# A nanobody against a prophage maintenance system killer protein

Our starting design was a nanobody that sat across a loop of the prophage maintenance system killer protein from Mycobacteriales, possibly a single domain of that protein.

The target sequence: MSIEHLSGTIIEGINARIGGGLRDHEMLAGAVGRPMTSAFGQEAFPTVWDKAGVYIHSLSSTQCFSDGNKRTAWISAVTFLELNGVGLRPVMTVEAEAFVLAVSRSLFDTTDDPGRTLRRAAEWFRVNAIW

The starting nanobody: QVQLQESGGGLVQAGGSLRLSCAASGGTSSISAMGWFRQAPGKEREFVAASIVDSDVTYYADSVRGRFTISRDNAKNTVYLEMNSLKPEDTAVYYCAAQKGSSYYWSSSSSTTFWGQGTQVTVSS

Residues are numbered sequentially along each chain, not by an antibody scheme. Nothing was measured here: every structure and outcome came from a prediction model.

Look first at the target's Phe40. The nanobody surrounded it with Ala33 from CDR1, Phe37 from the framework, Ala50 from CDR2, and Ala97, Gln99 and Thr113 from CDR3. On one side, CDR2 met the target's Thr37 and the stretch from Gln42 to Phe45. On the other, CDR3 ran along the target's Met36 and Ser38. Every change we will follow was made in the nanobody.

## Along the target's loop

We began with serine in place of Tyr59. This CDR2 tyrosine hydrogen-bonded to the backbone of the target's Ala39 and Gln42 and rested against Gln42, Glu43 and Ala44. The change was predicted to weaken binding severely, and the model could not place the nanobody reliably. Serine keeps a hydroxyl, but probably lacks the reach and surface to use this site.

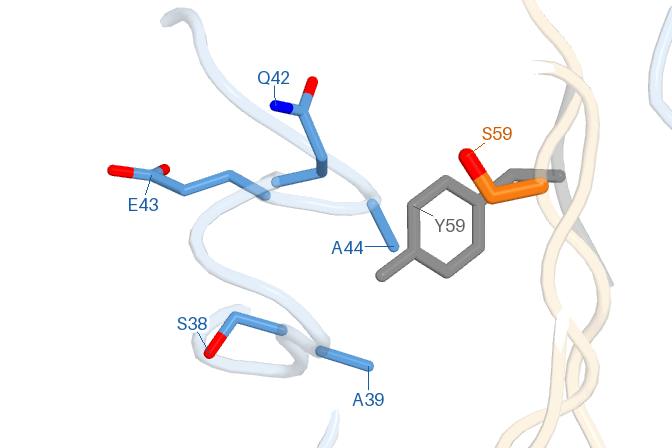
Serine in place of Tyr59, overlaid on the earlier pose by the target's Ala39 and Gln42 to Ala44, with the old side chain gray, the new one orange and target residues blue. Dashes in these pictures mark polar contacts in a single prediction; the text goes by what most predictions agree on, which may be fewer bonds.

Next came glutamate in place of Tyr105, a CDR3 residue that touched the target's His5 and Glu43 and hydrogen-bonded through its backbone to Met36 and Ser38. This was predicted to be harmless, though no improvement. Glutamate only grazed Met36 and Ser38, so the tyrosine's contacts seemed dispensable.

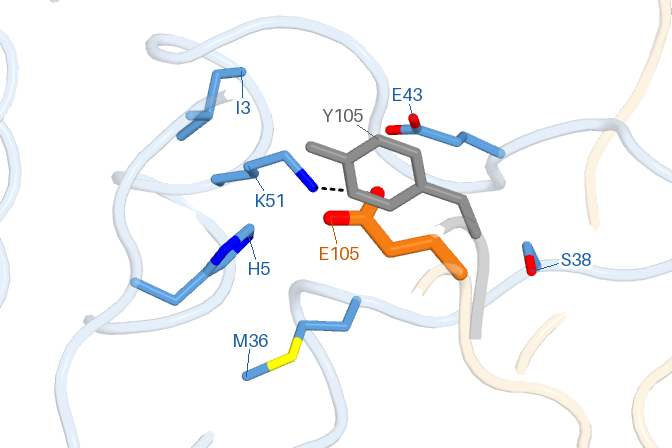
Glutamate in place of Tyr105, near the target's His5, Met36, Ser38 and Glu43.

What about valine in place of Ala50, which lay against the target's Phe40? It was predicted to destabilize the complex badly. No dependable pose emerged, and the likely reason is that a branched side chain crowded the ring.

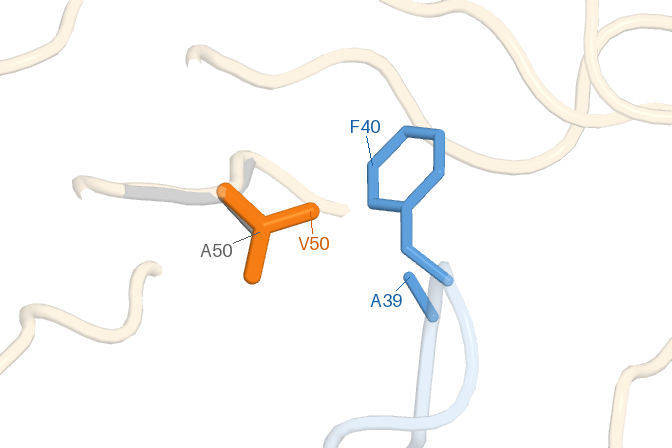
Valine in place of Ala50, overlaid on the earlier pose beside the target's Ala39 and Phe40.

The following round paired methionine in place of Tyr59, with its bonds to the target's backbone, and alanine in place of Tyr104, which covered the target's Gly33 and Met36. Predicted binding hardly moved. Met59 kept contact with Gln42 and Ala44 without the hydrogen bonds, and Ala104 brushed Ser38. The nanobody's Tyr105 picked up Gly33, while its Gln99 lost Ala39 and its Ser103 lost a backbone bond to Ser38. A long, nonpolar side chain could apparently stand in at position 59, at least in this pairing.

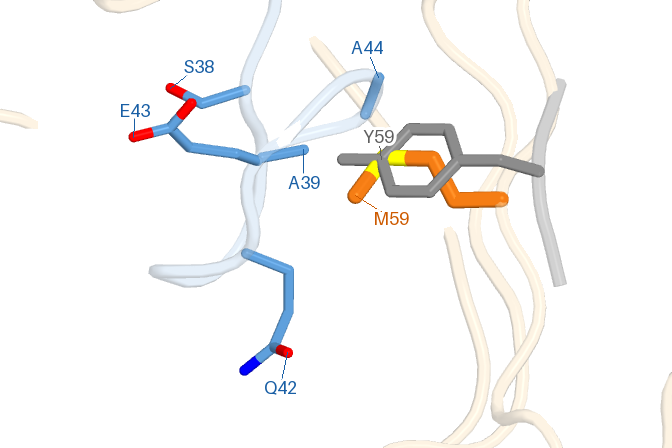
Methionine in place of Tyr59, with the target's Ala39, Gln42 and Ala44.

Still working from the starting design, we had asparagine in place of Tyr59 and methionine in place of Tyr105, the two tyrosines flanking the target's Glu43. The pair was predicted to diminish binding sharply and left the pose uncertain. A short polar residue at 59 recalled the serine result, but this round could not separate the two changes.

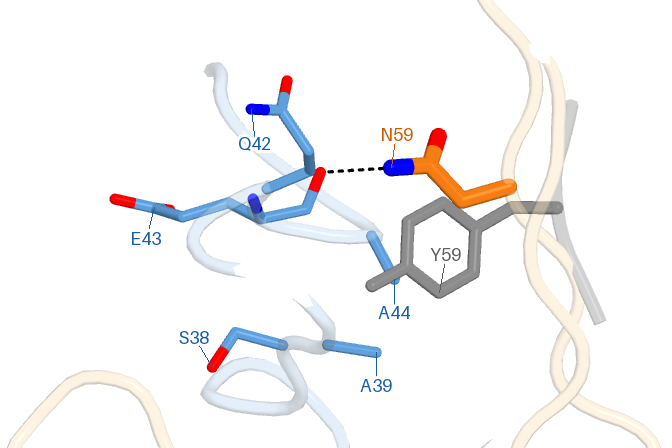
Asparagine in place of Tyr59, near the target's Ala39 and Gln42 to Ala44.

## Around the target's Phe40 and Thr37

At the base of CDR3, Ala98 just skimmed the target's Phe40, while Thr113 pressed against it. Arginine in place of Ala98, with asparagine in place of Thr113, was expected to hurt a great deal. The model found no convincing arrangement. Either a bulky charge or a more polar pocket wall could have been responsible.

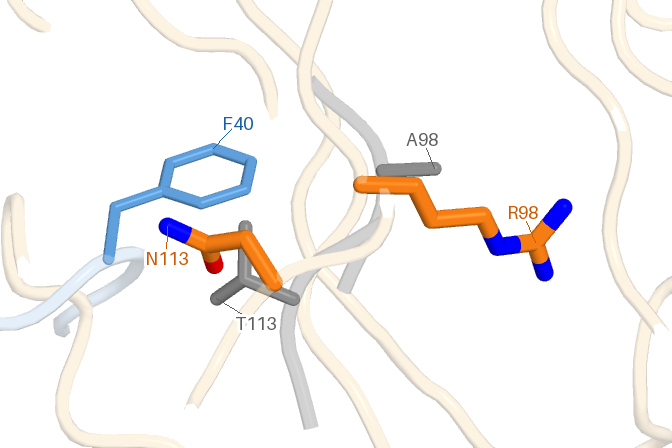
Arginine in place of Ala98 and asparagine in place of Thr113, overlaid on the earlier pose at the target's Phe40.

Then came isoleucine in place of Val57, the CDR2 residue touching the target's Phe45. This was predicted to strengthen binding. Ile57 now lay against the target's Thr37, and its extra carbon plausibly extended the nonpolar contact while keeping valine's branched shape. This design became the running best, and Ile57 was carried forward.

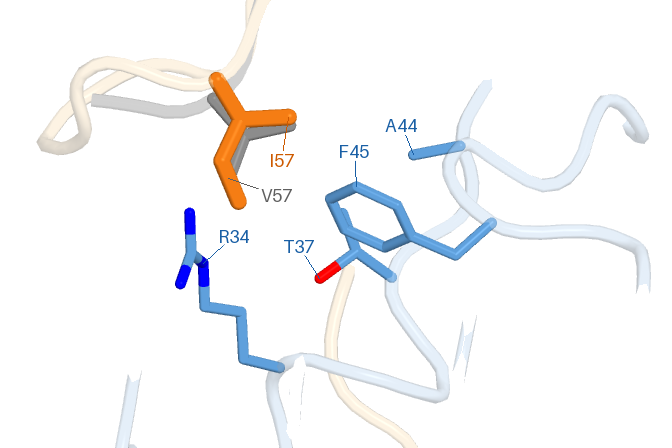
Isoleucine in place of Val57, among the target's Arg34, Thr37, Ala44 and Phe45.

On that background we had asparagine in place of Ile52, which also touched the target's Thr37, and tryptophan in place of Gln99, which contacted Ala39 and Phe40 and hydrogen-bonded to the Phe40 backbone. Together they were predicted to be very harmful, with no trustworthy pose. The cause may have been lost nonpolar contact, an oversized ring, or both.

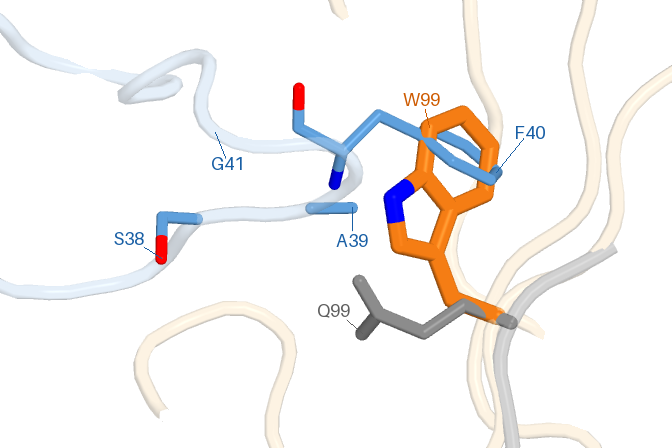
Tryptophan in place of Gln99, overlaid on the earlier pose along the target's Ser38 to Gly41.

Proline in place of Tyr59 returned us to the residue spanning the target's Ala39 to Ala44. The predicted weakening of binding was large, and the nanobody found no settled position. Proline is short and can disrupt a beta strand, and either property might have mattered.

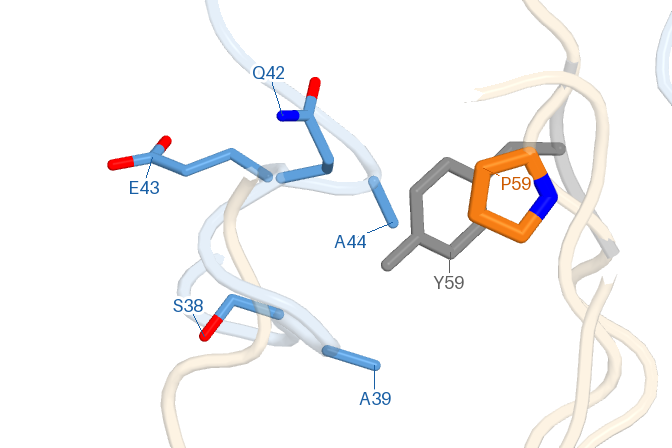
Proline in place of Tyr59, overlaid on the earlier pose near the target's Ala39 and Gln42 to Ala44.

Next were isoleucine in place of Ala98, at the fringe of the target's Phe40, and tyrosine in place of Ser103, which in the running best only lightly touched Met36, Thr37 and Ser38. They were expected neither to help nor to hurt. Ile98 stayed marginal, and Tyr103 made a backbone-to-backbone hydrogen bond with Ser38. Both positions seemed to have room to spare, but the pair was not kept.

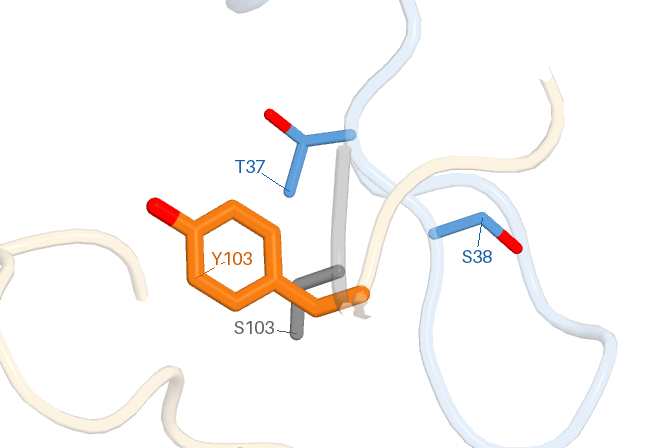
Tyrosine in place of Ser103, beside the target's Thr37 and Ser38.

Now consider lysine in place of Tyr59, whose ring lay by the target's Gln42, Glu43 and Ala44. It was predicted to destabilize the complex greatly, and no reliable pose remained despite the nearby glutamate. Lysine is about as long as methionine, so length alone seemed insufficient; its charge may have been costly to bury.

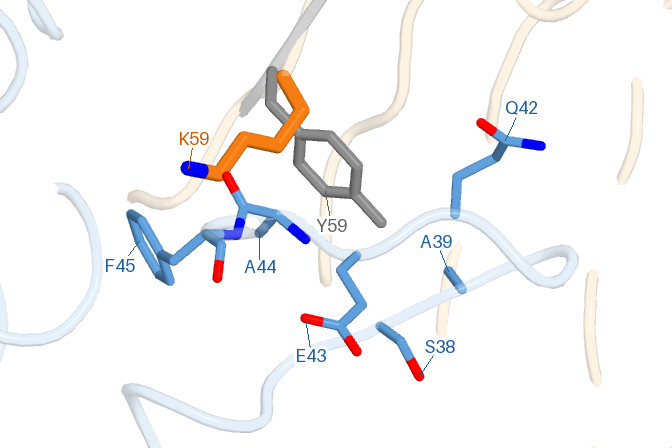
Lysine in place of Tyr59, overlaid on the earlier pose with the target's Ala39 and Gln42 to Phe45.

Methionine in place of Ala97 and isoleucine in place of Gln99 altered two residues lining the target's Phe40. The combination was expected to hurt severely, and the model could not settle on a complex. Added bulk at 97 or branching at 99 may have distorted the pocket.

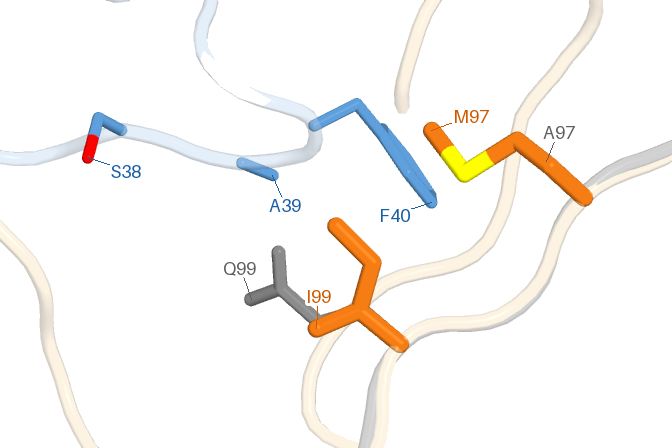
Methionine in place of Ala97 and isoleucine in place of Gln99, overlaid on the earlier pose around the target's Ser38 to Phe40.

Another round brought leucine in place of Gln99, the hydrogen-bonding partner of the target's Phe40, and tyrosine in place of Trp106, which by then had no consistent target contact. These were predicted to be harmless, with no gain. Leu99 still met Ala39 and Phe40, and Tyr106 brushed Met36. Leucine is close to glutamine in size, suggesting that fit mattered more than the hydrogen bond.

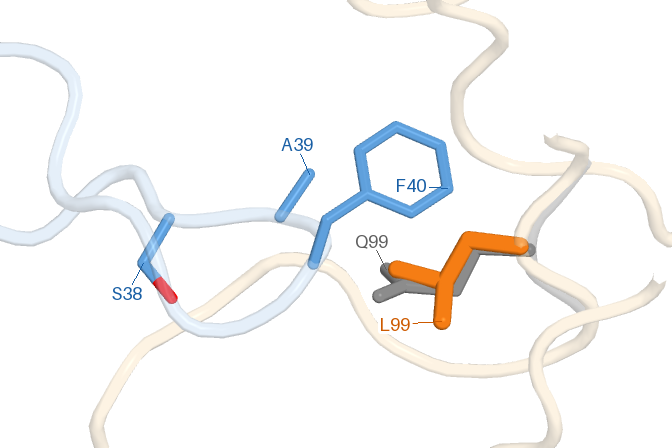
Leucine in place of Gln99, against the target's Ser38, Ala39 and Phe40.

Leucine in place of Ala50 revisited the CDR2 side of the pocket holding the target's Phe40. It was predicted to diminish binding drastically, leaving no credible pose. As with valine, there was probably no space for more than a methyl group.

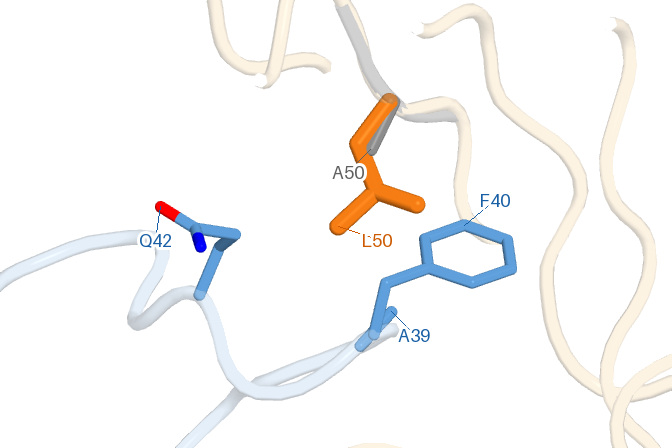
Leucine in place of Ala50, overlaid on the earlier pose near the target's Ala39, Phe40 and Gln42.

## CDR3 and the surface near the target's Ser38

We then had tryptophan in place of Ser103, which skimmed the target's Met36 to Ser38. This was predicted to weaken binding. Trp103 held no lasting contact with the target. Since tyrosine had been tolerated in a paired change, size alone was not a clear explanation, though the wider ring may have fitted less easily.

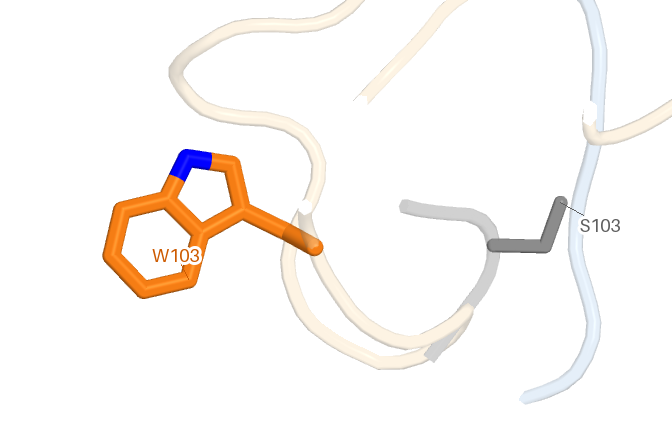
Tryptophan in place of Ser103, with the old nanobody overlaid on the new pose and no target residue close enough to draw.

Arginine in place of Gln99, next to the target's Ala39 and Phe40, came with glycine in place of Tyr105, which in the running best touched Gly33 and Met36. The pair was predicted to be harmful. Arg99 kept both neighbours but hydrogen-bonded to the Ser38 backbone instead, and Gly105 hardly reached Met36. A charge beside the pocket or a floppier CDR3 could account for the loss.

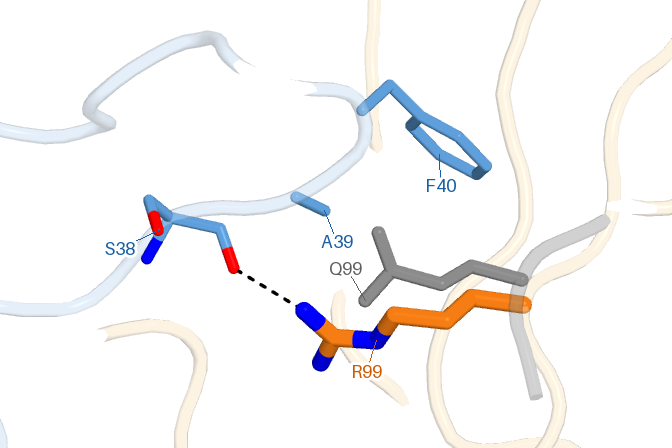
Arginine in place of Gln99, with the target's Ser38, Ala39 and Phe40.

Next we had methionine in place of Ala33, against the target's Phe40, and isoleucine in place of Tyr59, the link to the Ala39 and Gln42 backbone. These were predicted to destabilize the complex markedly. The nanobody shifted: Met33 only grazed Ser38, and Ile59 spread over Thr37 to Ala39, Gln42 and Ala44 without hydrogen bonds. The nanobody's Phe47 gained Ala39 and Phe40 and its Tyr104 gained Gly33, but its Ala50 left Phe40 and its Arg65 left the target's Arg119. The new contacts apparently did not make up for a rearranged pocket.

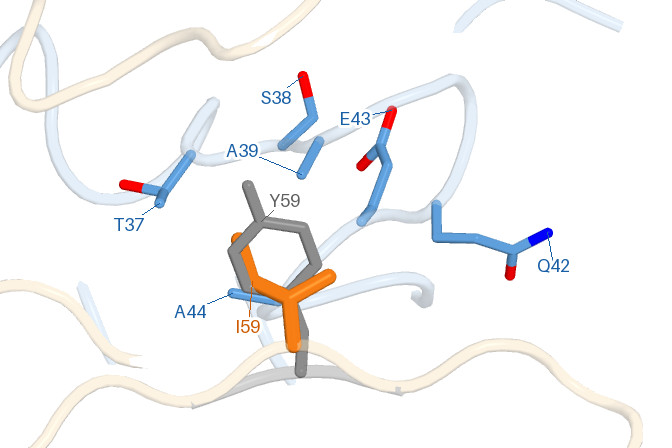
Isoleucine in place of Tyr59, with the old nanobody overlaid on the new pose, near the target's Thr37 to Ala39 and Gln42 to Ala44.

Then came valine in place of Ser103, loosely touching the target's Met36 to Ser38, and methionine in place of Tyr105, over Gly33 and Met36. Together they were predicted to boost binding. Val103 bonded backbone to backbone with Ser38, and Met105 did the same with Met36 while contacting His5, Met36 and Glu43. The nanobody's Tyr104 also regained Gly33. Valine favors an extended backbone and methionine adapts to uneven surfaces, so the pair may have seated CDR3 better, though neither could be credited alone. Both changes were kept.

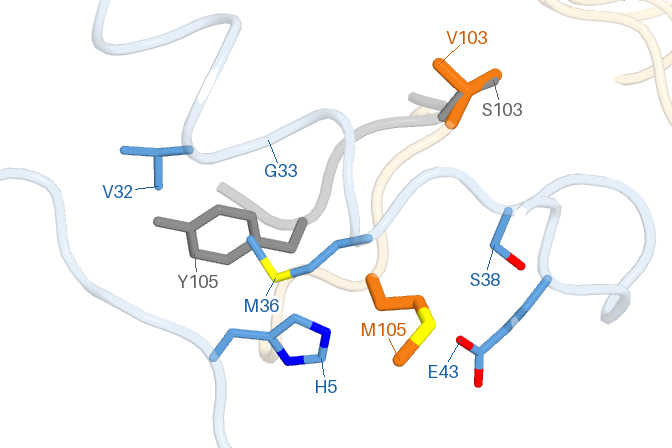
Valine in place of Ser103 and methionine in place of Tyr105, near the target's His5, Gly33, Met36, Ser38 and Glu43.

## What this target wants

The best design overall carried Ile57, Val103 and Met105. It was predicted to bind more strongly than the start, with moderate confidence in its interface, and its Ile57 touched both Thr37 and Phe45 of the target.

The final nanobody: QVQLQESGGGLVQAGGSLRLSCAASGGTSSISAMGWFRQAPGKEREFVAASIVDSDITYYADSVRGRFTISRDNAKNTVYLEMNSLKPEDTAVYYCAAQKGSVYMWSSSSSTTFWGQGTQVTVSS

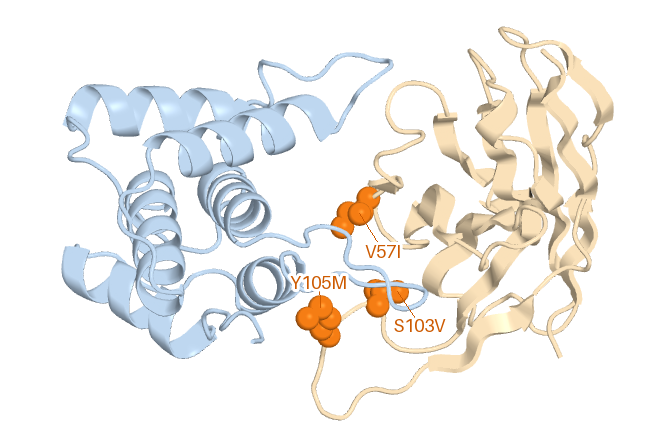
The whole final complex, with the target pale blue, the nanobody pale orange and the changed side chains as orange spheres.

The predictions favored a snug pocket for the target's Phe40, with alanine at nanobody position 50. They gave no support for enlarging Ala33 or Ala97 or replacing Thr113 or Ile52, although these were only changed in pairs. Position 99 suited glutamine or the similarly sized leucine.

At nanobody position 59, they favored tyrosine, which both covered the target's loop and bonded to its backbone. Methionine was the only substitute tolerated, and serine, proline and lysine were ones to avoid.

The predicted gains came at the edges: isoleucine at 57 against the target's Thr37 and Phe45, and valine at 103 together with methionine at 105, rather than tryptophan at 103, along the target's Met36 and Ser38. The predictions favored modest nonpolar adjustments there, with the space around Phe40 left open.